# Side-chain changes in a minibinder against glycine cleavage system H protein

A lysine on an exposed loop is the most distinctive residue of this site on the bacterial glycine cleavage system H protein. Around it lie valines, a tyrosine and several acidic side chains. The binder is a helical minibinder of 82 residues.

Target sequence: MARDPSTLRYAETHEWVDVQEEGGDKFATIGISAFAVEQLNDLVYMDLPEVGRTLEVGEEFGEVESVKAVSPLYSPVAGEVVAVHTDLPDNLDNLNDDAFDFGWILKVKLSADLPETLMDFAAYQKQCSEAG

Starting binder: SLMERRRAEYLVDELVKRYVAIKTMINAGGDVREILRILEEAREVLEAYIALAHVVSEEDLEDVINVFQMLVNAVEEYIRRQ

The two are predicted to dock like this:
Amino acid sequence: MARDPSTLRYAETHEWVDVQEEGGDKFATIGISAFAVEQLNDLVYMDLPEVGRTLEVGEEFGEVESVKAVSPLYSPVAGEVVAVHTDLPDNLDNLNDDAFDFGWILKVKLSADLPETLMDFAAYQKQCSEAG
Amino acid sequence: SLMERRRAEYLVDELVKRYVAIKTMINAGGDVREILRILEEAREVLEAYIALAHVVSEEDLEDVINVFQMLVNAVEEYIRRQ
């Protein structure tokens, strides 16, 4: 089933977080919102981390580049990278159509609870409307 | 003309292909001489695009020039690290 943007958590820097639990472990799937993809316009390059890297909240893990700018990607969570969407950098056009399913960037095995500073969908939409 | 606009679009694709190629080579620790050869090709593509500036918007022209500038900056930084 398609990932529902209204159920996700969001960082101020536009990364979305979808948490899943398997057994005793929690995992986060991470991408960037459709709003961010629209703001960047014309994506040309994406740099992704390696599997096994440990991330802290707010740590730059990669970047996405458009014809207008280079934009860092920041981790909204703490944990270990367990999967990376290796097909995504070769298929950036698809982000325009599907930022929330195809557009997943990495998966992290969480080492801590999500930061309380992550926004719900309503708060994130308010931020986007005020930035615009 | 329509043919000129289609050529301009083609040249943008050619520039982006070279941008991606160079960025990929940089990330893999690639050979500076080969990177510079591809950068020269990108410069030639940009010059051909600029010759068609009369059929593209000012914003599109600025964006294409910016892509080349970002590429030059990336190559200069890579060379500095060598």
């Amino acid at each position: 089933m398609a990932r529902d943007p209204s159920t996700l958590r969001y960082a101020e820097t536009h990364e979305w977080v979808d948490v899943q639990e398997e057994g005793g472990d929690k995992f986060a799937t991470i991408g960037i919102s459709a709003f961010a993809v629209e703001q960047l316009n014309d994506l040309v390059y994406m740099d992704l981390p390696e599997v096994g890297r440990t991330l802290e909240v707010g740590e730059e893990f990669g970047e996405v580049e458009s014809v207008k700018a280079v934009s860092p990607l920041y981790s909204p969570v703490a944990g270990e990278v367990v999967a990376v969407h290796t097909d995504l950098p070769d298929n950036l056009d698809n982000l325009n159509d599907d930022a929330f399913d195809f557009g997943w960037i990495l998966k992290v095995k969480l080492s801590a609870d999500l930061p309380e500073t992550l926004m719900d969908f309503a708060a994130y939409q308010k931020q986007c409307s005020e930035a615009g | 003309s329509l043919m000129e606009r289609r050529r301009a679009e083609y040249l943008v694709d050619e520039l982006v292909k070279r941008y991606v190629a160079i960025k990929t080579m940089i990330n893999a620790g690639g050979d500076v001489r080969e990177i510079l050869r591809i950068l020269e090709e990108a410069r030639e593509v940009l010059e051909a695009y600029i010759a068609l500036a009369h059929v593209v918007s000012e914003e599109d022209l600025e964006d294409v020039i910016n892509v080349f500038q970002m590429l030059v900056n990336a190559v200069e930084e890579y060379i500095r690290r060598q």

Every structure and ranking here comes from prediction, and no affinity has been measured. Each candidate makes one change to the parent sequence, meaning the best design so far.

## 1. Lys23 to Arg

Lys23 sits in binder helix 1 and has no assignable contacts, because the starting design is not reliably placed on the target. If it becomes Arg, the binder is predicted to bind less strongly. The charge is conserved, but the placement remains uncertain, so no contact explains the loss. Lys23 stays.

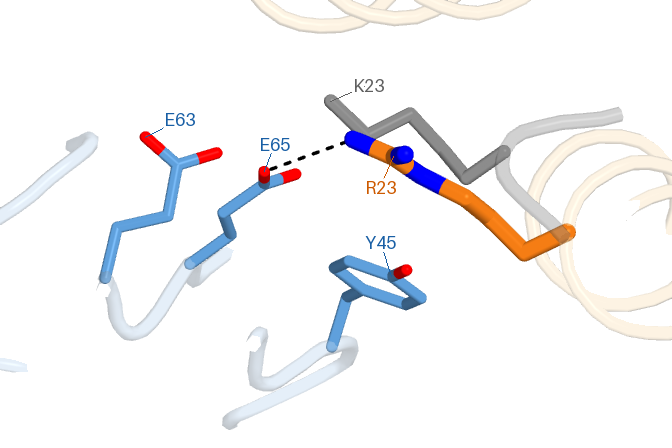
Lys23 to Arg, with the old side chain in gray, the new one in orange, and target Tyr45, Glu63 and Glu65 in blue. Dashes in these pictures mark polar contacts in a single prediction; the text follows the consensus of the predictions, so the two can differ.

## 2. Asn66 to Asp

Asn66, in binder helix 3, likewise has no known partner. Changing it to Asp seems to diminish predicted affinity. An acid replaces an amide of similar shape, but the model still finds no dependable arrangement from which to read a cause. The change is dropped.

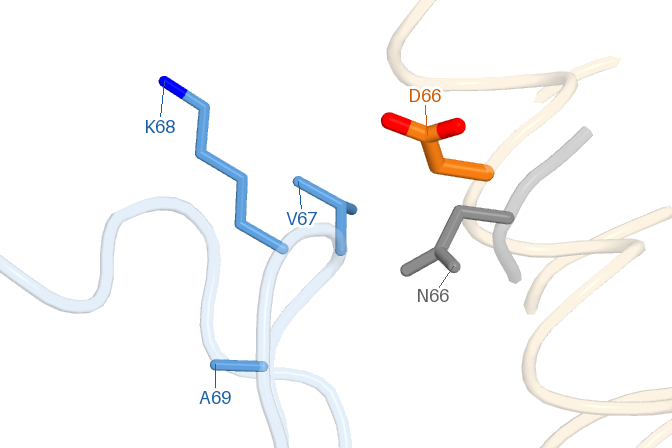
Asn66 to Asp, shown with target Val67, Lys68 and Ala69.

## 3. Lys23 to Trp

This candidate swaps the binder's Lys23, its contacts still undefined, for a large aromatic ring. With Trp installed, the design is expected to prove an inferior binder. Its docking is also unresolved, leaving open whether lost charge or added bulk matters. The parent sequence stands.

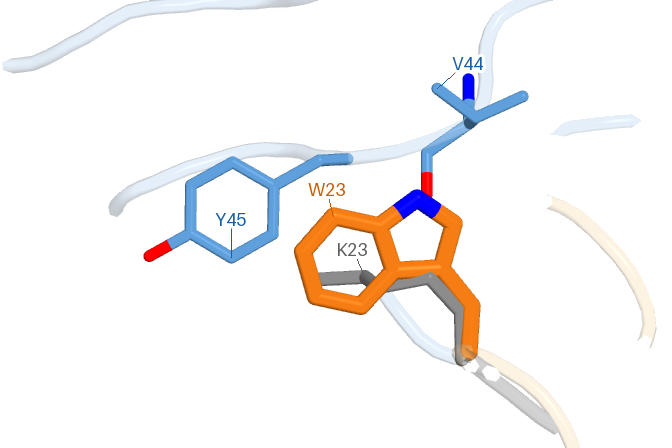
Lys23 to Trp near target Val44 and Tyr45, with the old binder superimposed on the new pose.

## 4. Lys23 to Gln

Here the same unplaced Lys23 becomes Gln, which is polar but neutral. The modelled complex is likely looser than with the parent sequence. Again there is no trustworthy geometry to interpret, and the binder keeps Lys, which outranks Arg, Trp and Gln alike.

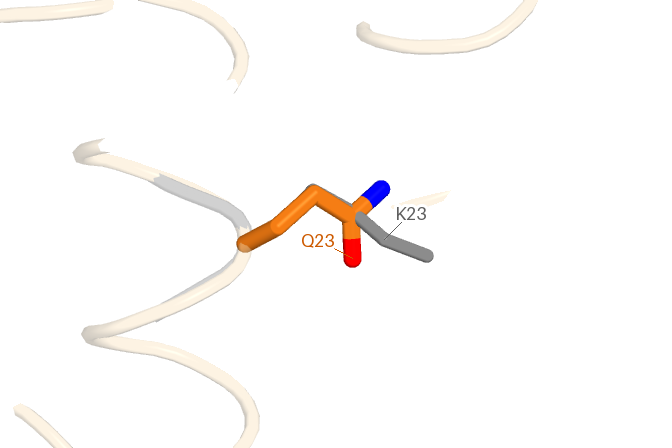
Lys23 to Gln, with the old binder superimposed on the new pose and no target residue near enough to draw.

## 5. Val67 to Phe

The binder's Val67, in helix 3 and without established contacts, becomes Phe. Scoring this change suggests better binding to the target.

The binder now takes a definite position, with Phe67 resting against target Val44, Ser66 and Val67. The larger ring plausibly reaches a nonpolar patch between strand and loop that a short side chain cannot cover. Phe67 enters the parent sequence.

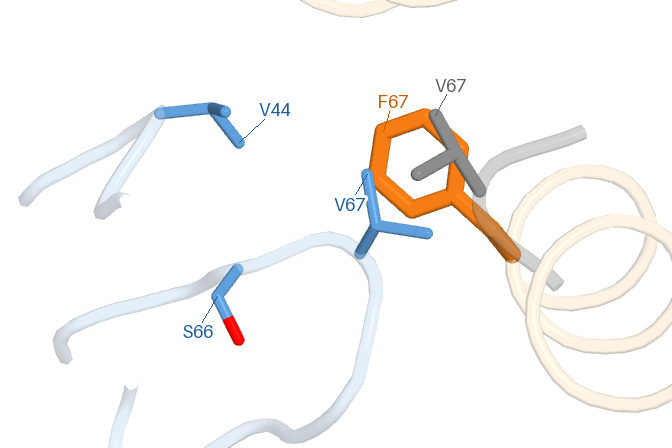
Binder Val67 to Phe, shown with the target's Val44, Ser66 and Val67.

## 6. Tyr19 to Lys

Tyr19, in binder helix 1, lies against target Glu65 and forms a hydrogen bond with it. If it is changed to Lys, the binder is expected to hold the target less strongly.

The model loses its well-defined docking. Although Lys could in principle pair with a glutamate, its flexible chain probably cannot replace a rigid ring that supplies both surface contact and a positioned hydroxyl. Tyr19 is retained.

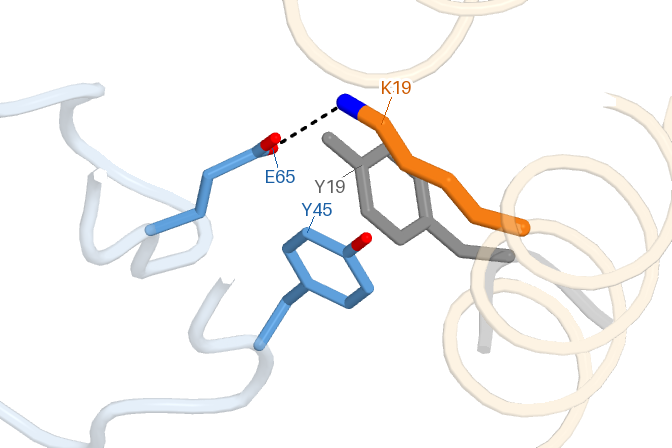
Tyr19 to Lys, shown with target Tyr45 and Glu65.

## 7. Asp63 to Leu

Asp63, in binder helix 3, only grazes target Val67 and Lys68. Replacing it with Leu appears to lower the computed affinity.

Leu63 does settle against target Lys68, and the binder's Tyr19 gains contact with target Val44. One reading is that a negative charge near the target lysine is worth more than this added packing. Asp63 stays.

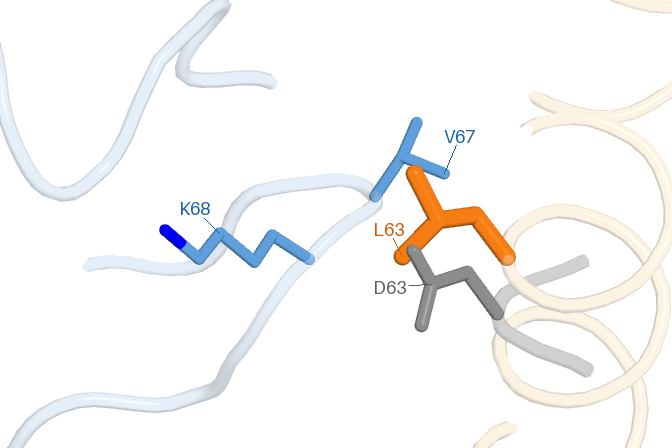
Asp63 to Leu, shown with target Val67 and Lys68.

## 8. Phe67 to Thr

The binder's Phe67 covers target Val44, Ser66 and Val67. With Thr in its place, the design is predicted to be a far inferior binder.

No reliable binding arrangement survives. Thr is small and branched like the Val that first occupied this position, which supports the idea that the patch needs a larger nonpolar side chain. Phe67 is kept.

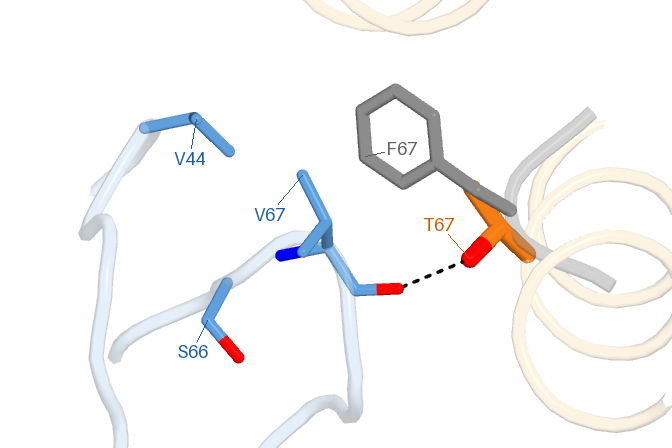
Phe67 to Thr, shown with target Val44, Ser66 and Val67.

## 9. Thr24 to Lys

Thr24, in binder helix 1, makes only glancing contact with target Tyr45. The computed complex with Lys here is likely tighter than with the parent sequence.

Lys24 forms a salt bridge with Asp90, on a target helix, while the binder's Asn27 loses its hydrogen bond to target Tyr45. The charge pair, reached by the longer side chain, apparently outweighs that loss. Lys24 is carried forward alongside Phe67.

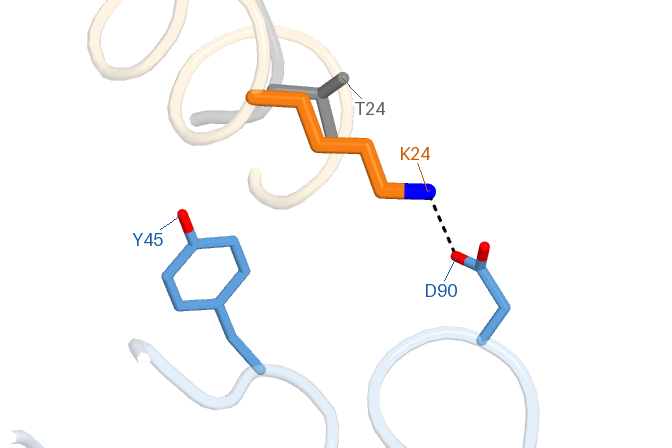
Thr24 to Lys, shown with target Tyr45 and Asp90.

## 10. Val16 to Leu

Val16, in binder helix 1, sits against target Val44. The prediction for Leu at this position suggests much poorer binding.

The binder can no longer be placed with confidence. Both side chains are hydrophobic, so shape is the likely issue: the longer Leu may crowd a spot that Val already fills. The change is discarded.

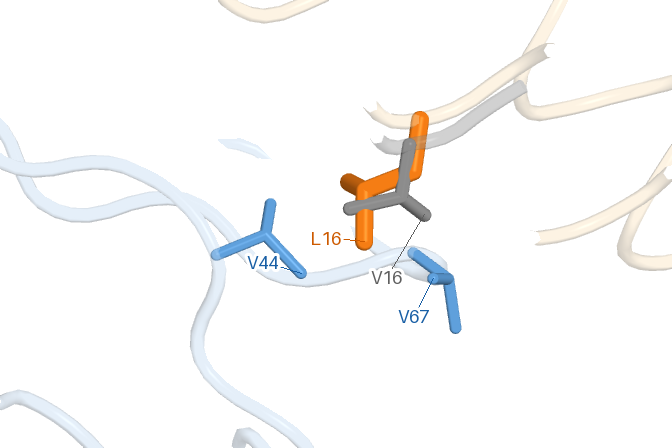
Val16 to Leu, shown with target Val44 and Val67.

## 11. Lys24 to Ser

The binder's Lys24 pairs with target Asp90. If it is shortened to Ser, the design is predicted to bind less strongly.

The salt bridge disappears, and Ser24 merely brushes target Tyr45, as Thr did. Both short, neutral residues rank below Lys, suggesting that this position benefits from reach and positive charge. Lys24 remains.

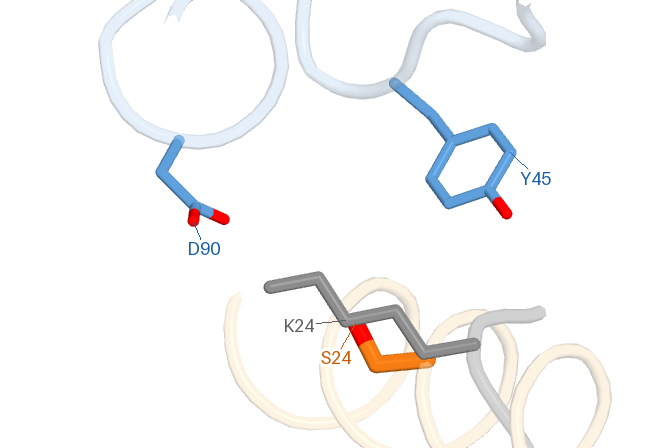
Lys24 to Ser, shown with target Tyr45 and Asp90.

## 12. Ile50 to Ser

Ile50, in binder helix 2, has no persistent contact with the target. Changing it to Ser seems to leave predicted affinity about intact.

Ser50 finds no lasting partner either, which probably explains the indifference. The hydrogen bond from binder Asn27 to target Tyr45 returns without evident benefit. The parent sequence keeps Ile50.

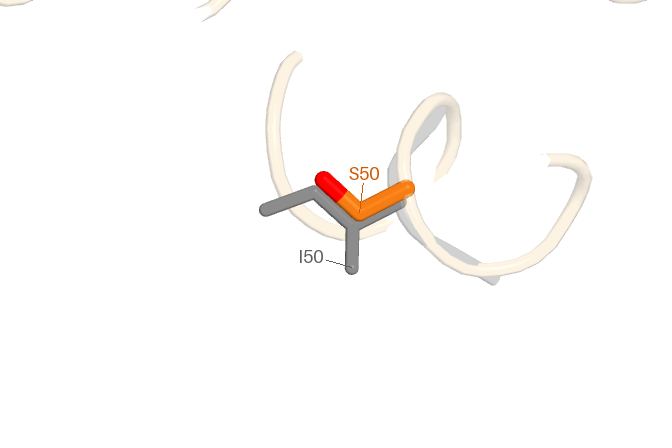
Ile50 to Ser, with no target residue close enough to be shown.

## 13. Met70 to Leu

Met70, in binder helix 3, leans on target Val70. With Leu installed, the design is expected to prove a roughly equivalent binder.

Leu70 only skims that valine. Since the contact fades at no clear cost, nonpolar packing here probably contributes little. Met70 stays in the parent sequence.

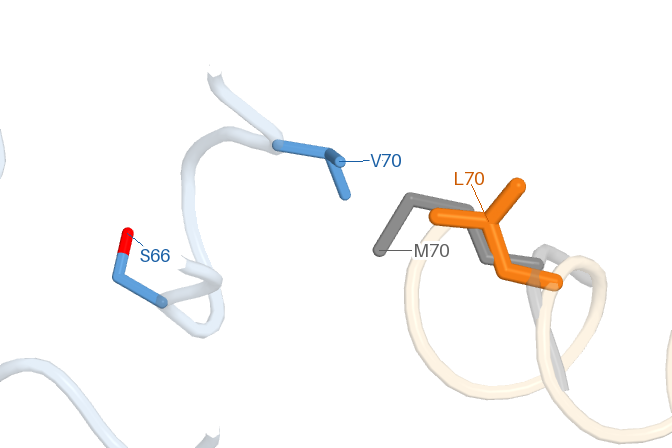
Binder Met70 to Leu, shown with target Ser66 and Val70.

## 14. Met70 to Arg

The same Met70, resting on target Val70, now becomes Arg. The predicted complex is likely far tighter than with the parent sequence.

Arg70 keeps the contact with target Val70, forms a salt bridge with target Glu65, and donates hydrogen bonds to the backbone of target Ser66 and Val67. The binder's Phe67 gives up its contact with Ser66. Arg seems suited to this mixed surface because its stem can pack much as Met does, while its guanidinium group engages polar partners that Met and Leu cannot. Arg70 joins the parent sequence.

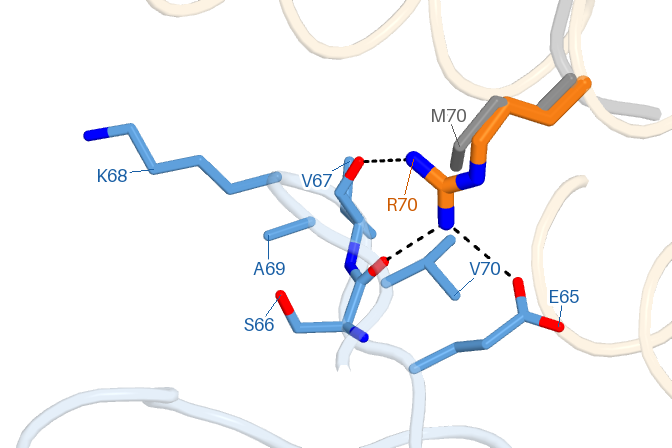
Binder Met70 to Arg, shown with the target segment from Glu65 through Val70.

## 15. Arg70 to Trp

The binder's Arg70 engages the target's Glu65, Val70 and loop backbone. Scoring the change to Trp points to poorer predicted binding.

Trp70 lies across target Lys68, Ala69 and Val70 but makes none of the polar links. Binder Val20 gains packing against target Val44, and binder Phe67 against target Ser66, while binder Glu59 loses its salt bridge to target Lys68. The extra packing apparently cannot repay the lost charge pairs and hydrogen bonds. Arg70 is retained.

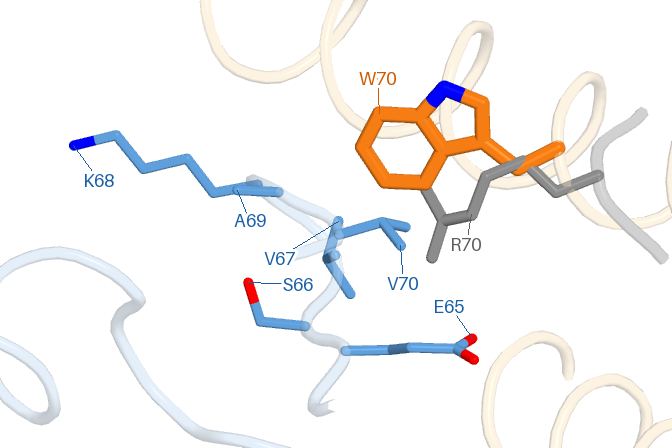
Binder Arg70 to Trp, shown with the target segment from Glu65 through Val70.

## 16. Val20 to Ala

Val20, in binder helix 1, lightly touches target Val44 and Tyr45. If it is trimmed to Ala, the binder is expected to bind less strongly.

Ala20 keeps only a faint contact with target Val44. Such marginal contacts do not fully explain the result, though Val may help fill the space beside the target strand. Val20 stays.

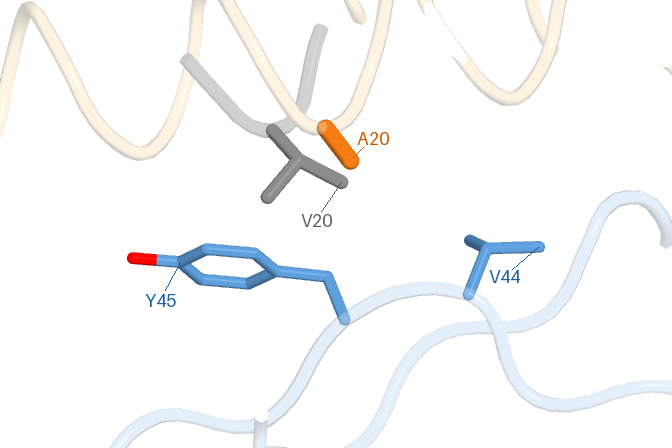
Val20 to Ala, shown with target Val44 and Tyr45.

## 17. Phe67 to Asp

In the current parent sequence, Phe67 presses against target Val44 and Val67. Changing it to Asp seems to diminish modelled affinity sharply.

The docking becomes uncertain, even with Lys24 and Arg70 present in the binder. Like Val and Thr, Asp probably falls short of covering the patch, and its charge would also be costly to bury between valines. Phe67 is kept.

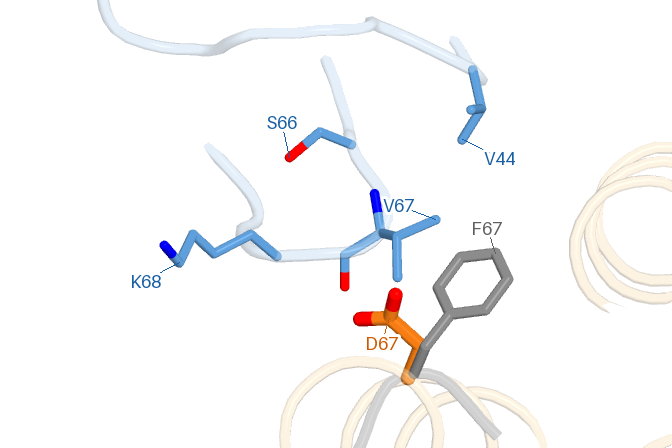
Phe67 to Asp near target Val44, Ser66, Val67 and Lys68, with the variant superimposed on the earlier design's pose.

## The best design and what the predictions favor

The best design is candidate 14, which carries Thr24 to Lys, Val67 to Phe and Met70 to Arg. It ranks far above the start, and its interface is predicted with confidence.

Final binder: SLMERRRAEYLVDELVKRYVAIKKMINAGGDVREILRILEEAREVLEAYIALAHVVSEEDLEDVINFFQRLVNAVEEYIRRQ

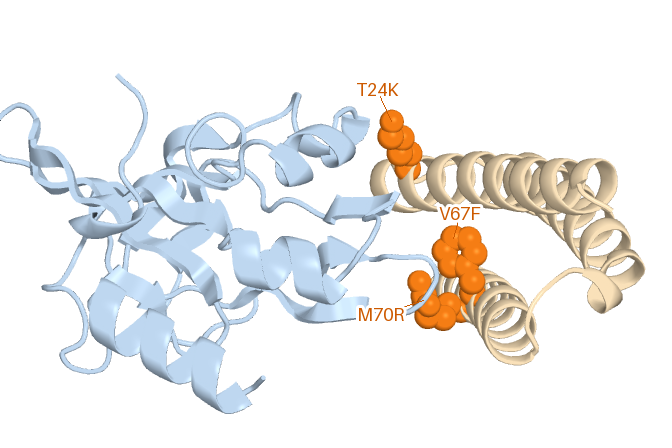
The whole final complex, with the target in pale blue, the binder in pale orange, and the side chains that differ from the start as orange spheres.

The predictions favor a hydrophobic anchor surrounded by matched charges, presented by binder helices 1 and 3. On helix 3, position 67 wants a large nonpolar side chain, here Phe, against target Val44 and Val67. Position 70 does best with Arg, which reaches both target Glu65 and the loop backbone. The acidic Glu59 and Asp63 meet target Lys68, the first through a salt bridge and the second through packing, although Glu59 itself is never varied.

On helix 1, the models prefer a compact Val16 against target Val44, Tyr19 hydrogen-bonded to target Glu65, and Val over Ala at position 20. In the final complex, binder Lys23 lies along target Tyr45 and pairs with target Glu65, while binder Lys24 reaches target Asp90.

The changes to avoid in the binder are small or charged residues at 67, a longer side chain at 16, loss of the ring at 19, and removal of the charges at 23, 24, 63 or 70. Even conservative swaps, such as Arg at 23 or Asp at 66, rank lower in the starting design. Where this target offers a charged partner, the predictions favor a complementary side chain of suitable length over additional hydrophobic contact.